# Varying a minibinder against a Nocardioides TY-Chap protein

The target was a TY-Chap central domain-containing protein from Nocardioides, possibly represented by just one domain. Its site was largely helical, bordered by strand and loop residues, and mixed aromatic side chains with charged ones.

Target sequence: MVDAYVERLLEEFTGNESVKKDDQGGYPFRFGNSGYTVRVVGTDERPAVRVWSVAVHDVDQTPELLGSLNEINQRLLHARVYWAEKAVVFEDAVAGLALNKGTLESSLTDVAEASNFFGPQLKEKFGGSLTFEDEPAADQPGAAADPTAEPAAGDGLYL

Starting minibinder, 83 residues: SDEFDFRSDDDYEVYEAFRAVKKKFRKALMKKKKFSGAEADNYAVTFAAKLSKASKEDQKAFVEAVKNGDTKKVIELIKKILQ

Folding the sequences together gives this model.
Amino acid sequence: MVDAYVERLLEEFTGNESVKKDDQGGYPFRFGNSGYTVRVVGTDERPAVRVWSVAVHDVDQTPELLGSLNEINQRLLHARVYWAEKAVVFEDAVAGLALNKGTLESSLTDVAEASNFFGPQLKEKFGGSLTFEDEPAADQPGAAADPTAEPAAGDGLYL
Amino acid sequence: SDEFDFRSDDDYEVYEAFRAVKKKFRKALMKKKKFSGAEADNYAVTFAAKLSKASKEDQKAFVEAVKNGDTKKVIELIKKILQ
Repeated sequence: MVDAYVERLLEEFTGNESVKKDDQGGYPFRFGNSGYTVRVVGTDERPAVRVWSVAVHDVDQTPELLGSLNEINQRLLHARVYWAEKAVVFEDAVAGLALNKGTLESSLTDVAEASNFFGPQLKEKFGGSLTFEDEPAADQPGAAADPTAEPAAGDGLYL
Repeated sequence: SDEFDFRSDDDYEVYEAFRAVKKKFRKALMKKKKFSGAEADNYAVTFAAKLSKASKEDQKAFVEAVKNGDTKKVIELIKKILQ
């Protein structure tokens, strides 16, 4: 029940894409430079939804990195960032009783925005790799490769 | 690269400016009736990624425009960065 609701919300969030569970029961997807996973956790009576993104892979834990993560955490409202297993991870969770379109979308976007913004910054400073650095288009994936360009541009949006 | 300052004031200020604008920007996109909430959120994530890779000059201009409440300049910079 919760999984079907989450699937519908994730399909709307990603646009026309279908989402499928991985082997661990999570819903992986990509946006920009990061991989994202949404997973229903908890019990049938008290479900929750975890959202996380591995922003940087294969990065050493150093005092300087941890200091940067601490500073980032002071700027995050609901999400958090940490180093674990040579990775920098942004994460948030929504309790199932609070789960709705708005709360799930807020959690997804907070994690996605932070990961897409800070991942490149942290990689430049501390090394490691982004999940998606080199994907296939010869040109950048920006608006040219992705229909994120608004079809009705200028409906008061100034874009 | 140059010596890194773990405070990285420019990066944090840029992200804070983005967050401040995101709330108003999302509301405007939805109020104009072209975007669902999900569409507005996807747009914001795309902008965050492009803002992160924008020139330092554009990032600084964005921060200053947001701090000054210069909505016209903010919109100009969003359009430039999204190109």

Every structure and effect described here was predicted, and none came from a measurement. Each trial changed the baseline, meaning the best design so far. Changed positions always belong to the binder, and their contact partners to the target.

## Trial 1: K22S

K22S was predicted to boost binding and entered the baseline. In the binder's first helix, Lys22 had formed salt bridges with target Asp110 and Glu113, whereas serine hydrogen-bonded to Glu113. The binder shifted, gaining a backbone hydrogen bond from its Gly37 to target Phe13. The shorter side chain may have let it settle more favorably.

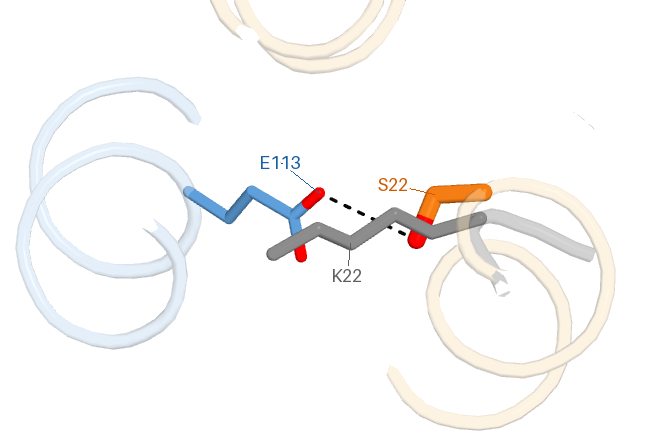
K22S beside target Glu113, with the old binder laid onto the new pose, the old side chain gray, the new orange and the target blue. Dashes in these pictures mark polar contacts in a single prediction; some don't hold up in repeat predictions, and the text doesn't count them.

## Trial 2: D9K, Y15A and Y43R

Together, D9K, Y15A and Y43R were predicted to diminish binding sharply and were discarded. The variant could not be placed reliably. Binder Tyr15 had nestled against target Leu76, Ala114, Phe117 and Phe118, Tyr43 had met Pro147, and Asp9 had lacked a lasting partner. Removing the Tyr15 ring from that hydrophobic patch was a plausible cause, though not tested alone.

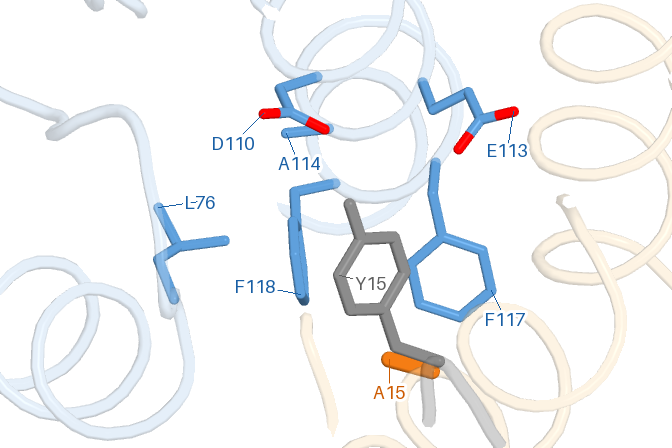
Y15A laid onto the earlier pose, among target Leu76, Ala114, Phe117 and Phe118.

## Trial 3: R7E and F25I

With R7E and F25I, the design was expected to be a stronger binder and became the baseline. Binder loop residue Arg7 had grazed target Arg75, while glutamate found no regular partner. Position 25 stayed in light contact with the target's tail. Relief of charge repulsion was conceivable, but these sparse contacts did not explain the gain.

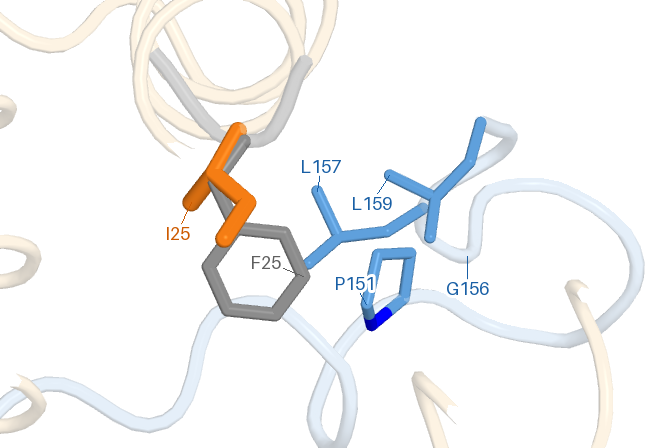
F25I near target Pro151, Leu157 and Leu159.

## Trial 4: L29V

L29V left predicted binding essentially unchanged, so leucine stayed. In the first helix, binder Leu29 had made no persistent contact, and valine only brushed target Leu159. Shortening so peripheral a side chain apparently mattered little.

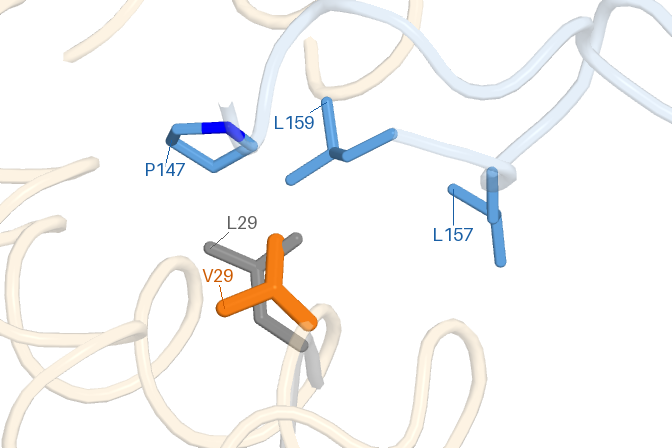
L29V near target Pro147, Leu157 and Leu159.

## Trial 5: A38Y and N42M

The pair A38Y and N42M was predicted to diminish binding and was dropped. In the second helix, binder Tyr38 kept alanine's contacts with target Phe13, Thr14 and Phe31 and added a hydrogen bond to the Arg30 backbone. Met42 still met Phe31 but lost asparagine's contacts with target Gln140 and Pro141, including a hydrogen bond. Either that loss or the bulk at position 38 could have been responsible.

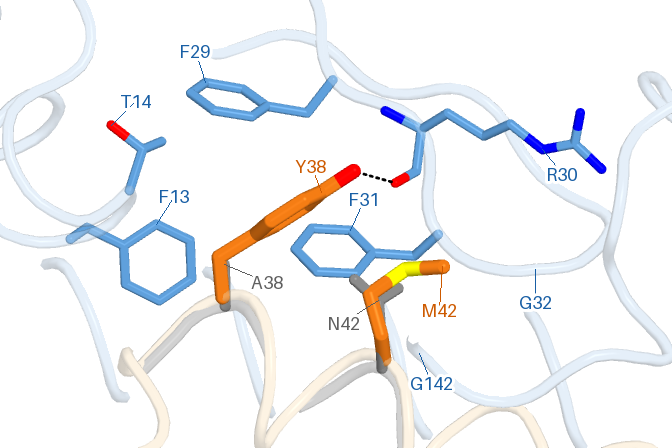
A38Y and N42M beside target Phe13, Thr14, Arg30 and Phe31.

## Trial 6: R26L

A much weaker binder was expected from R26L, and the baseline stood. From the first helix, binder Arg26 had lain against target Thr109 and formed a salt bridge with Glu113. Leucine held neither contact, the binder moved, and its Gly37 and Ala38 lost their backbone hydrogen bonds to target Phe13. The long, positive side chain probably helped fix the binder's orientation.

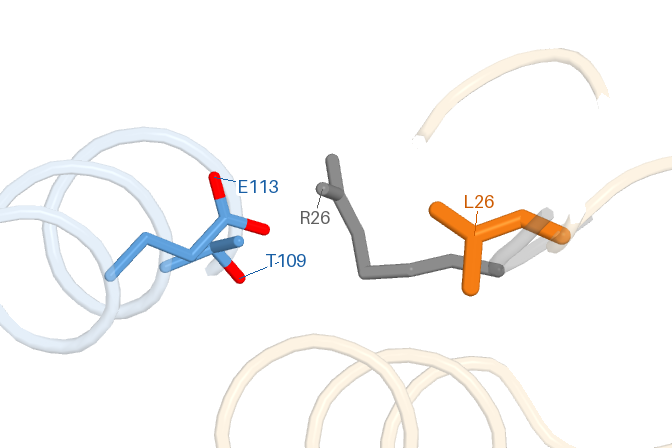
R26L opposite target Thr109 and Glu113.

## Trial 7: R19N

R19N was predicted to diminish binding greatly and was rejected. Binder Arg19, also in the first helix, had formed salt bridges with target Asp110 and Glu113. The shorter, neutral asparagine scarcely reached Glu113, suggesting that this acidic patch called for reach and positive charge at position 19.

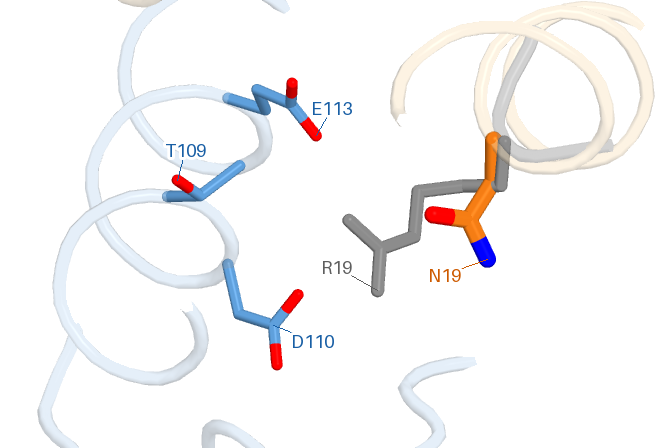
R19N facing target Thr109, Asp110 and Glu113.

## Trial 8: V45L

The V45L variant was expected to be a weaker binder, so valine remained. Both side chains reached from the second helix to target Phe31, Ala112, Glu113 and Asn116. With leucine, however, binder Gly37 and Ala38 lost their backbone hydrogen bonds to target Phe13. The extra carbon may have overfilled a snug space and displaced the helix.

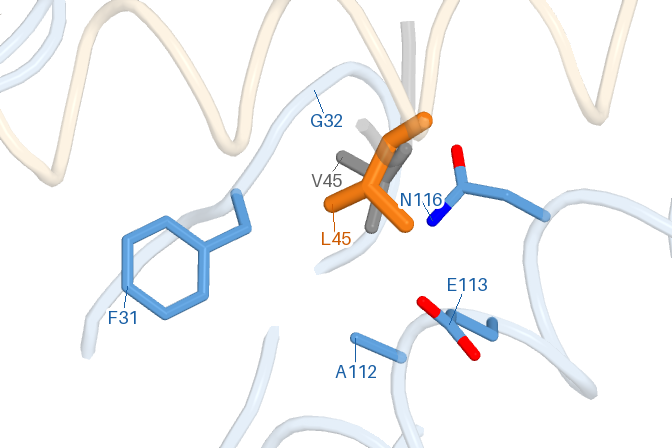
V45L among target Phe31, Ala112, Glu113 and Asn116.

## Trial 9: D11I

D11I was predicted to boost binding and was carried forward. Early in the first helix, binder Asp11 had only skimmed target Phe117 and Gln121. Isoleucine packed against Phe117 and Phe118, and binder Phe4 gained contact with Gln121. A hydrocarbon side chain likely suited these aromatic rings better than a carboxylate, which is costly to remove from water.

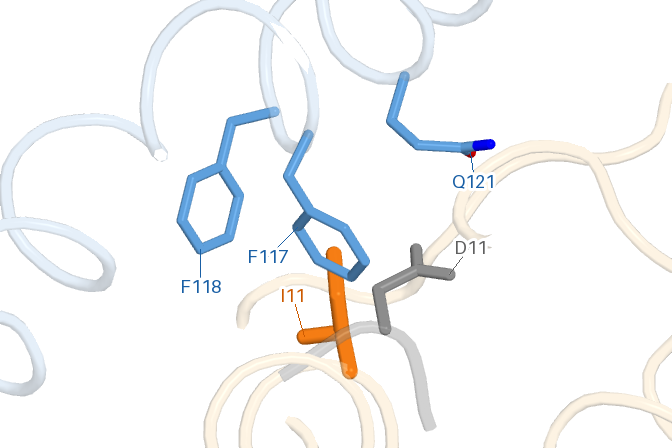
D11I beside target Phe117, Phe118 and Gln121.

## Trial 10: A28G

Predicted binding held steady with A28G, which was not adopted. Neither residue at this first-helix position engaged the target consistently. Glycine often destabilizes helices, but no clear penalty appeared here.

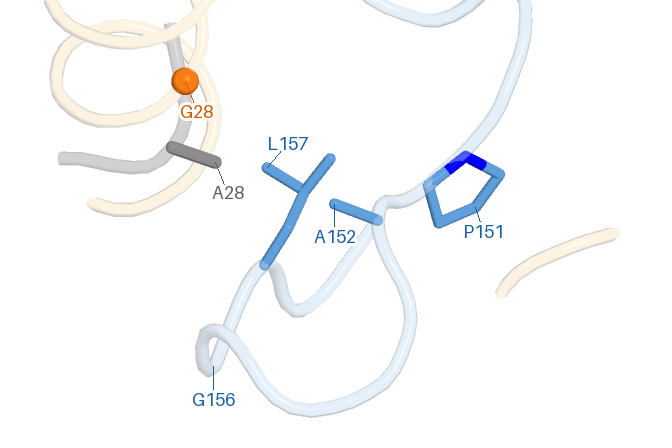
A28G with target Pro151, Ala152, Gly156 and Leu157.

## Trial 11: T46S

T46S made no appreciable difference to predicted binding, and the baseline kept threonine. In the second helix, binder Thr46 had brushed target Pro147, while serine brushed Ala137 and Ala143. The lost methyl group seemingly had little work to do.

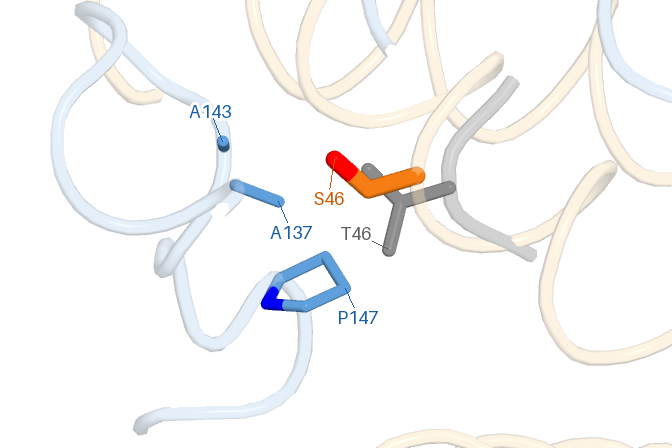
T46S near target Ala137, Ala143 and Pro147.

## Trial 12: E3D, I25E and L51H

Combining E3D, I25E and L51H was expected to give a far weaker binder, and none was kept. No dependable bound arrangement emerged. Previously, binder Glu3 had rested against target Lys125, Ile25 had grazed Leu157, and Leu51 had packed against Phe117. Making two hydrophobic helix positions more polar could have harmed the interface or the binder's fold, but the cause remained unresolved.

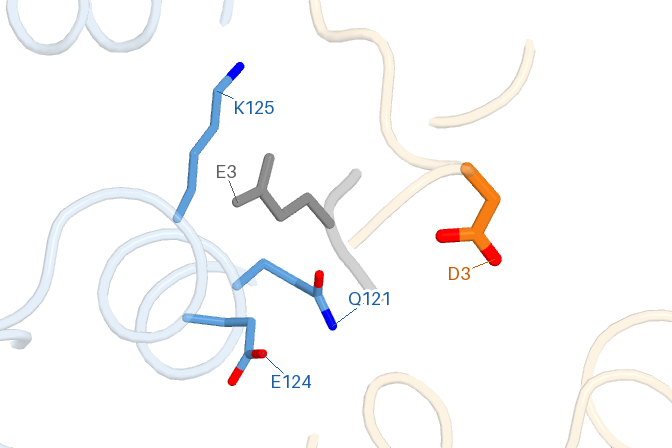
E3D laid onto the earlier pose, near target Gln121, Glu124 and Lys125.

## Trial 13: Y15F

Y15F was predicted neither to boost nor to diminish binding, so tyrosine stayed. Binder Phe15 preserved the packing against target Leu76, Ala114, Phe117 and Phe118 but lost the hydrogen bond to the Ala114 backbone. The hydroxyl therefore appeared dispensable while the ring remained.

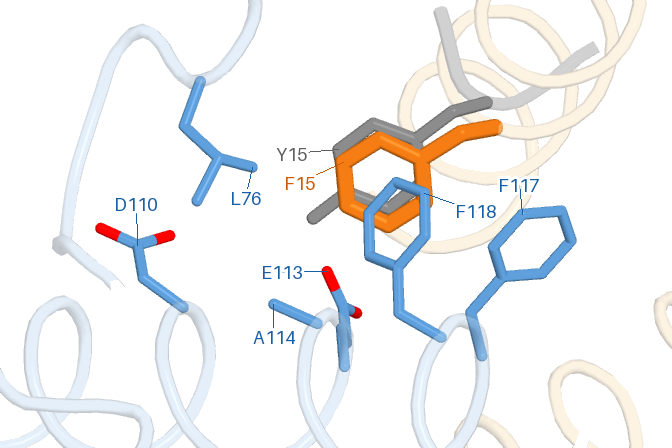
Y15F among target Leu76, Ala114, Phe117 and Phe118.

## Trial 14: D2H, K24Y and D41L

A stronger binder was expected from D2H, K24Y and D41L, and all three joined the baseline. Where Asp2 had grazed target Gln121, binder His2 hydrogen-bonded to it through its own backbone. Tyr24 kept lysine's contact with target Leu159 and added Tyr158. In the second helix, Leu41 gave up aspartate's hydrogen bond to target Thr109 but packed against Ala112 as well as Phe13, Phe31 and Thr109. Leucine plausibly suited that largely nonpolar patch, although no change was isolated.

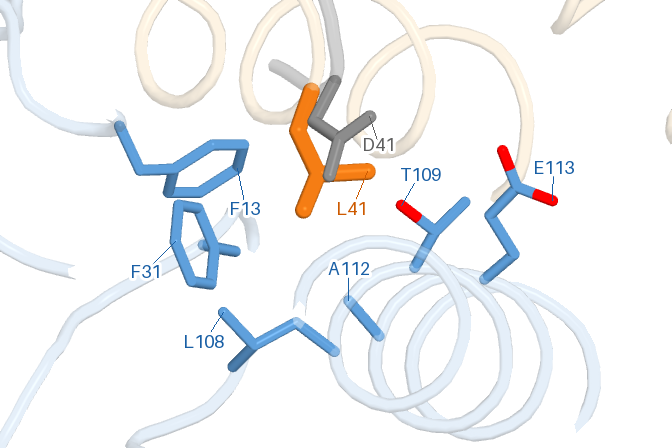
D41L among target Phe13, Phe31, Thr109 and Ala112.

## Trial 15: I11L and Y24K

I11L with Y24K left expected binding about level, and neither was retained. Binder Leu11 covered target Phe117 and Phe118 as isoleucine had. Lys24 lost tyrosine's packing against target Tyr158 and Leu159 and merely skimmed Leu157. Unless the changes offset each other, those tail contacts contributed little.

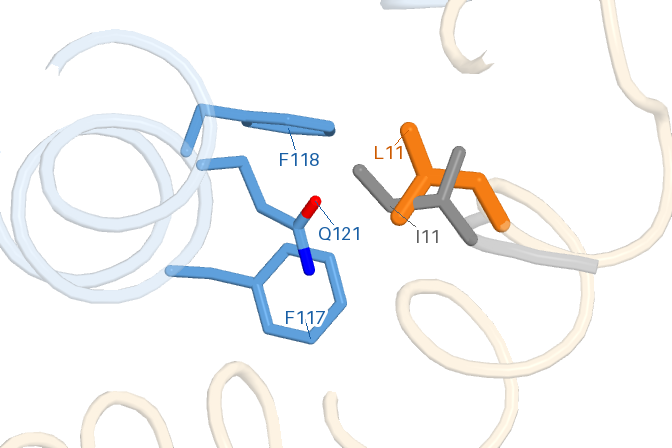
I11L beside target Phe117, Phe118 and Gln121.

## Trial 16: E7R and F18N

The variant carrying E7R and F18N was expected to bind about as well as the baseline, which stayed. Binder Arg7 still touched target Glu71, without glutamate's like-charge pairing, but the backbone hydrogen bond to Arg75 disappeared. Asn18 lost phenylalanine's contact with target Glu113. The effects may have been small or may have cancelled.

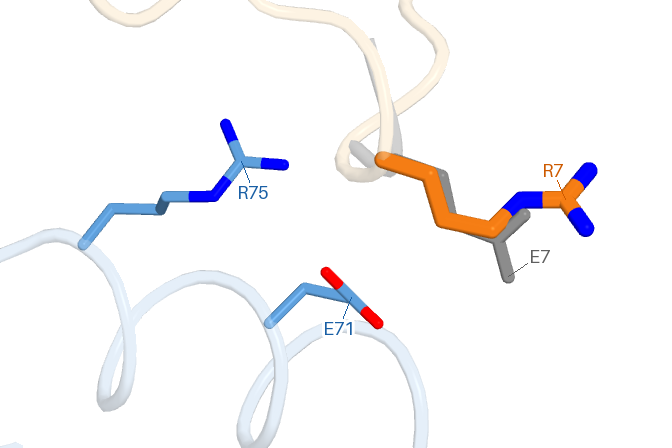
E7R near target Glu71 and Arg75.

## Trial 17: F6I, A38L and L51Y

F6I, A38L and L51Y were together predicted to diminish binding severely and were set aside. Binder loop residue Phe6 had lain among target Ser68, Ile72, Gln121, Leu122 and Lys125, and isoleucine maintained none of these contacts. Leu38 added target Phe29 and Tyr51 still met Phe117, but the binder shifted. The missing ring was a likely contributor, though added bulk at either other position could also have hurt.

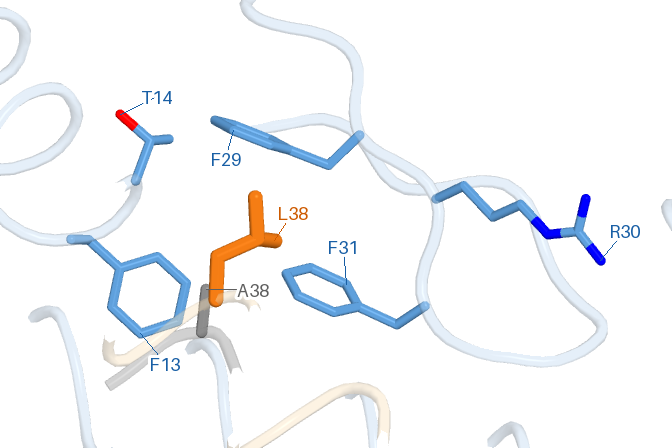
A38L beside target Phe13, Thr14, Phe29 and Phe31.

## Trial 18: T46N and S52P

T46N and S52P had little net effect on predicted binding and were not kept. In the second helix, binder position 46 exchanged a glancing contact with target Gly32 for packing against Ala138. Pro52 lost serine's hydrogen bonds to target Phe117 and Gln121 but lay against both, so packing may have compensated.

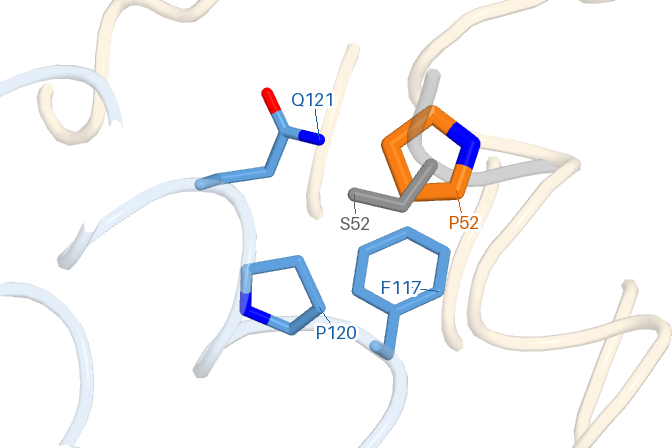
S52P beside target Phe117, Pro120 and Gln121.

## The resulting design

The best design came from trial 14 and was expected to be a far stronger binder than the start. It carried D2H, R7E, D11I, K22S, K24Y, F25I and D41L.

Final sequence: SHEFDFESDDIYEVYEAFRAVSKYIRKALMKKKKFSGAEALNYAVTFAAKLSKASKEDQKAFVEAVKNGDTKKVIELIKKILQ

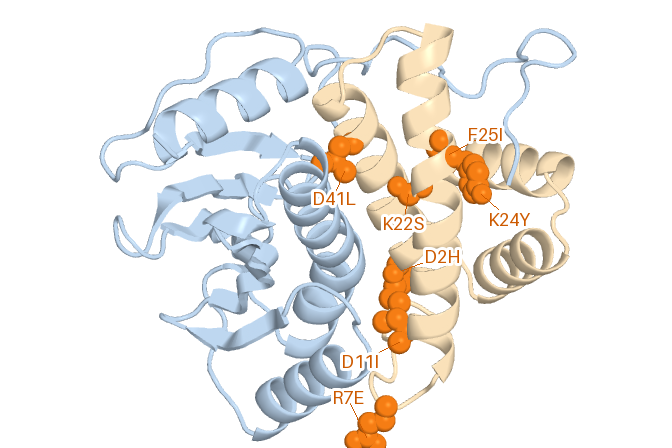
The whole final complex, with the target pale blue, the binder pale orange and side chains differing from the start as orange spheres.

## What the predictions favored

Against target Phe117 and Phe118, the predictions favored hydrophobic binder residues: isoleucine or apparently leucine at position 11, and tyrosine or phenylalanine at 15. Binder Phe6 and Leu51 also looked worth preserving, although they were replaced only alongside other changes.

Facing target Asp110 and Glu113, the preference was for arginine at binder positions 19 and 26, where the neutral replacements tried were very costly. Positive charge did not help everywhere, since serine outperformed lysine at 22.

Around target Phe13 and Phe31, the favored arrangement combined backbone hydrogen bonds from binder Gly37 and Ala38 with nonpolar packing from Leu41 and Val45. Binder positions 28, 29 and 46 tolerated the changes tried. The predictions argued against enlarging Val45 and, less certainly because those changes came in groups, against bulky residues at 38 or removing the rings at 6 and 15.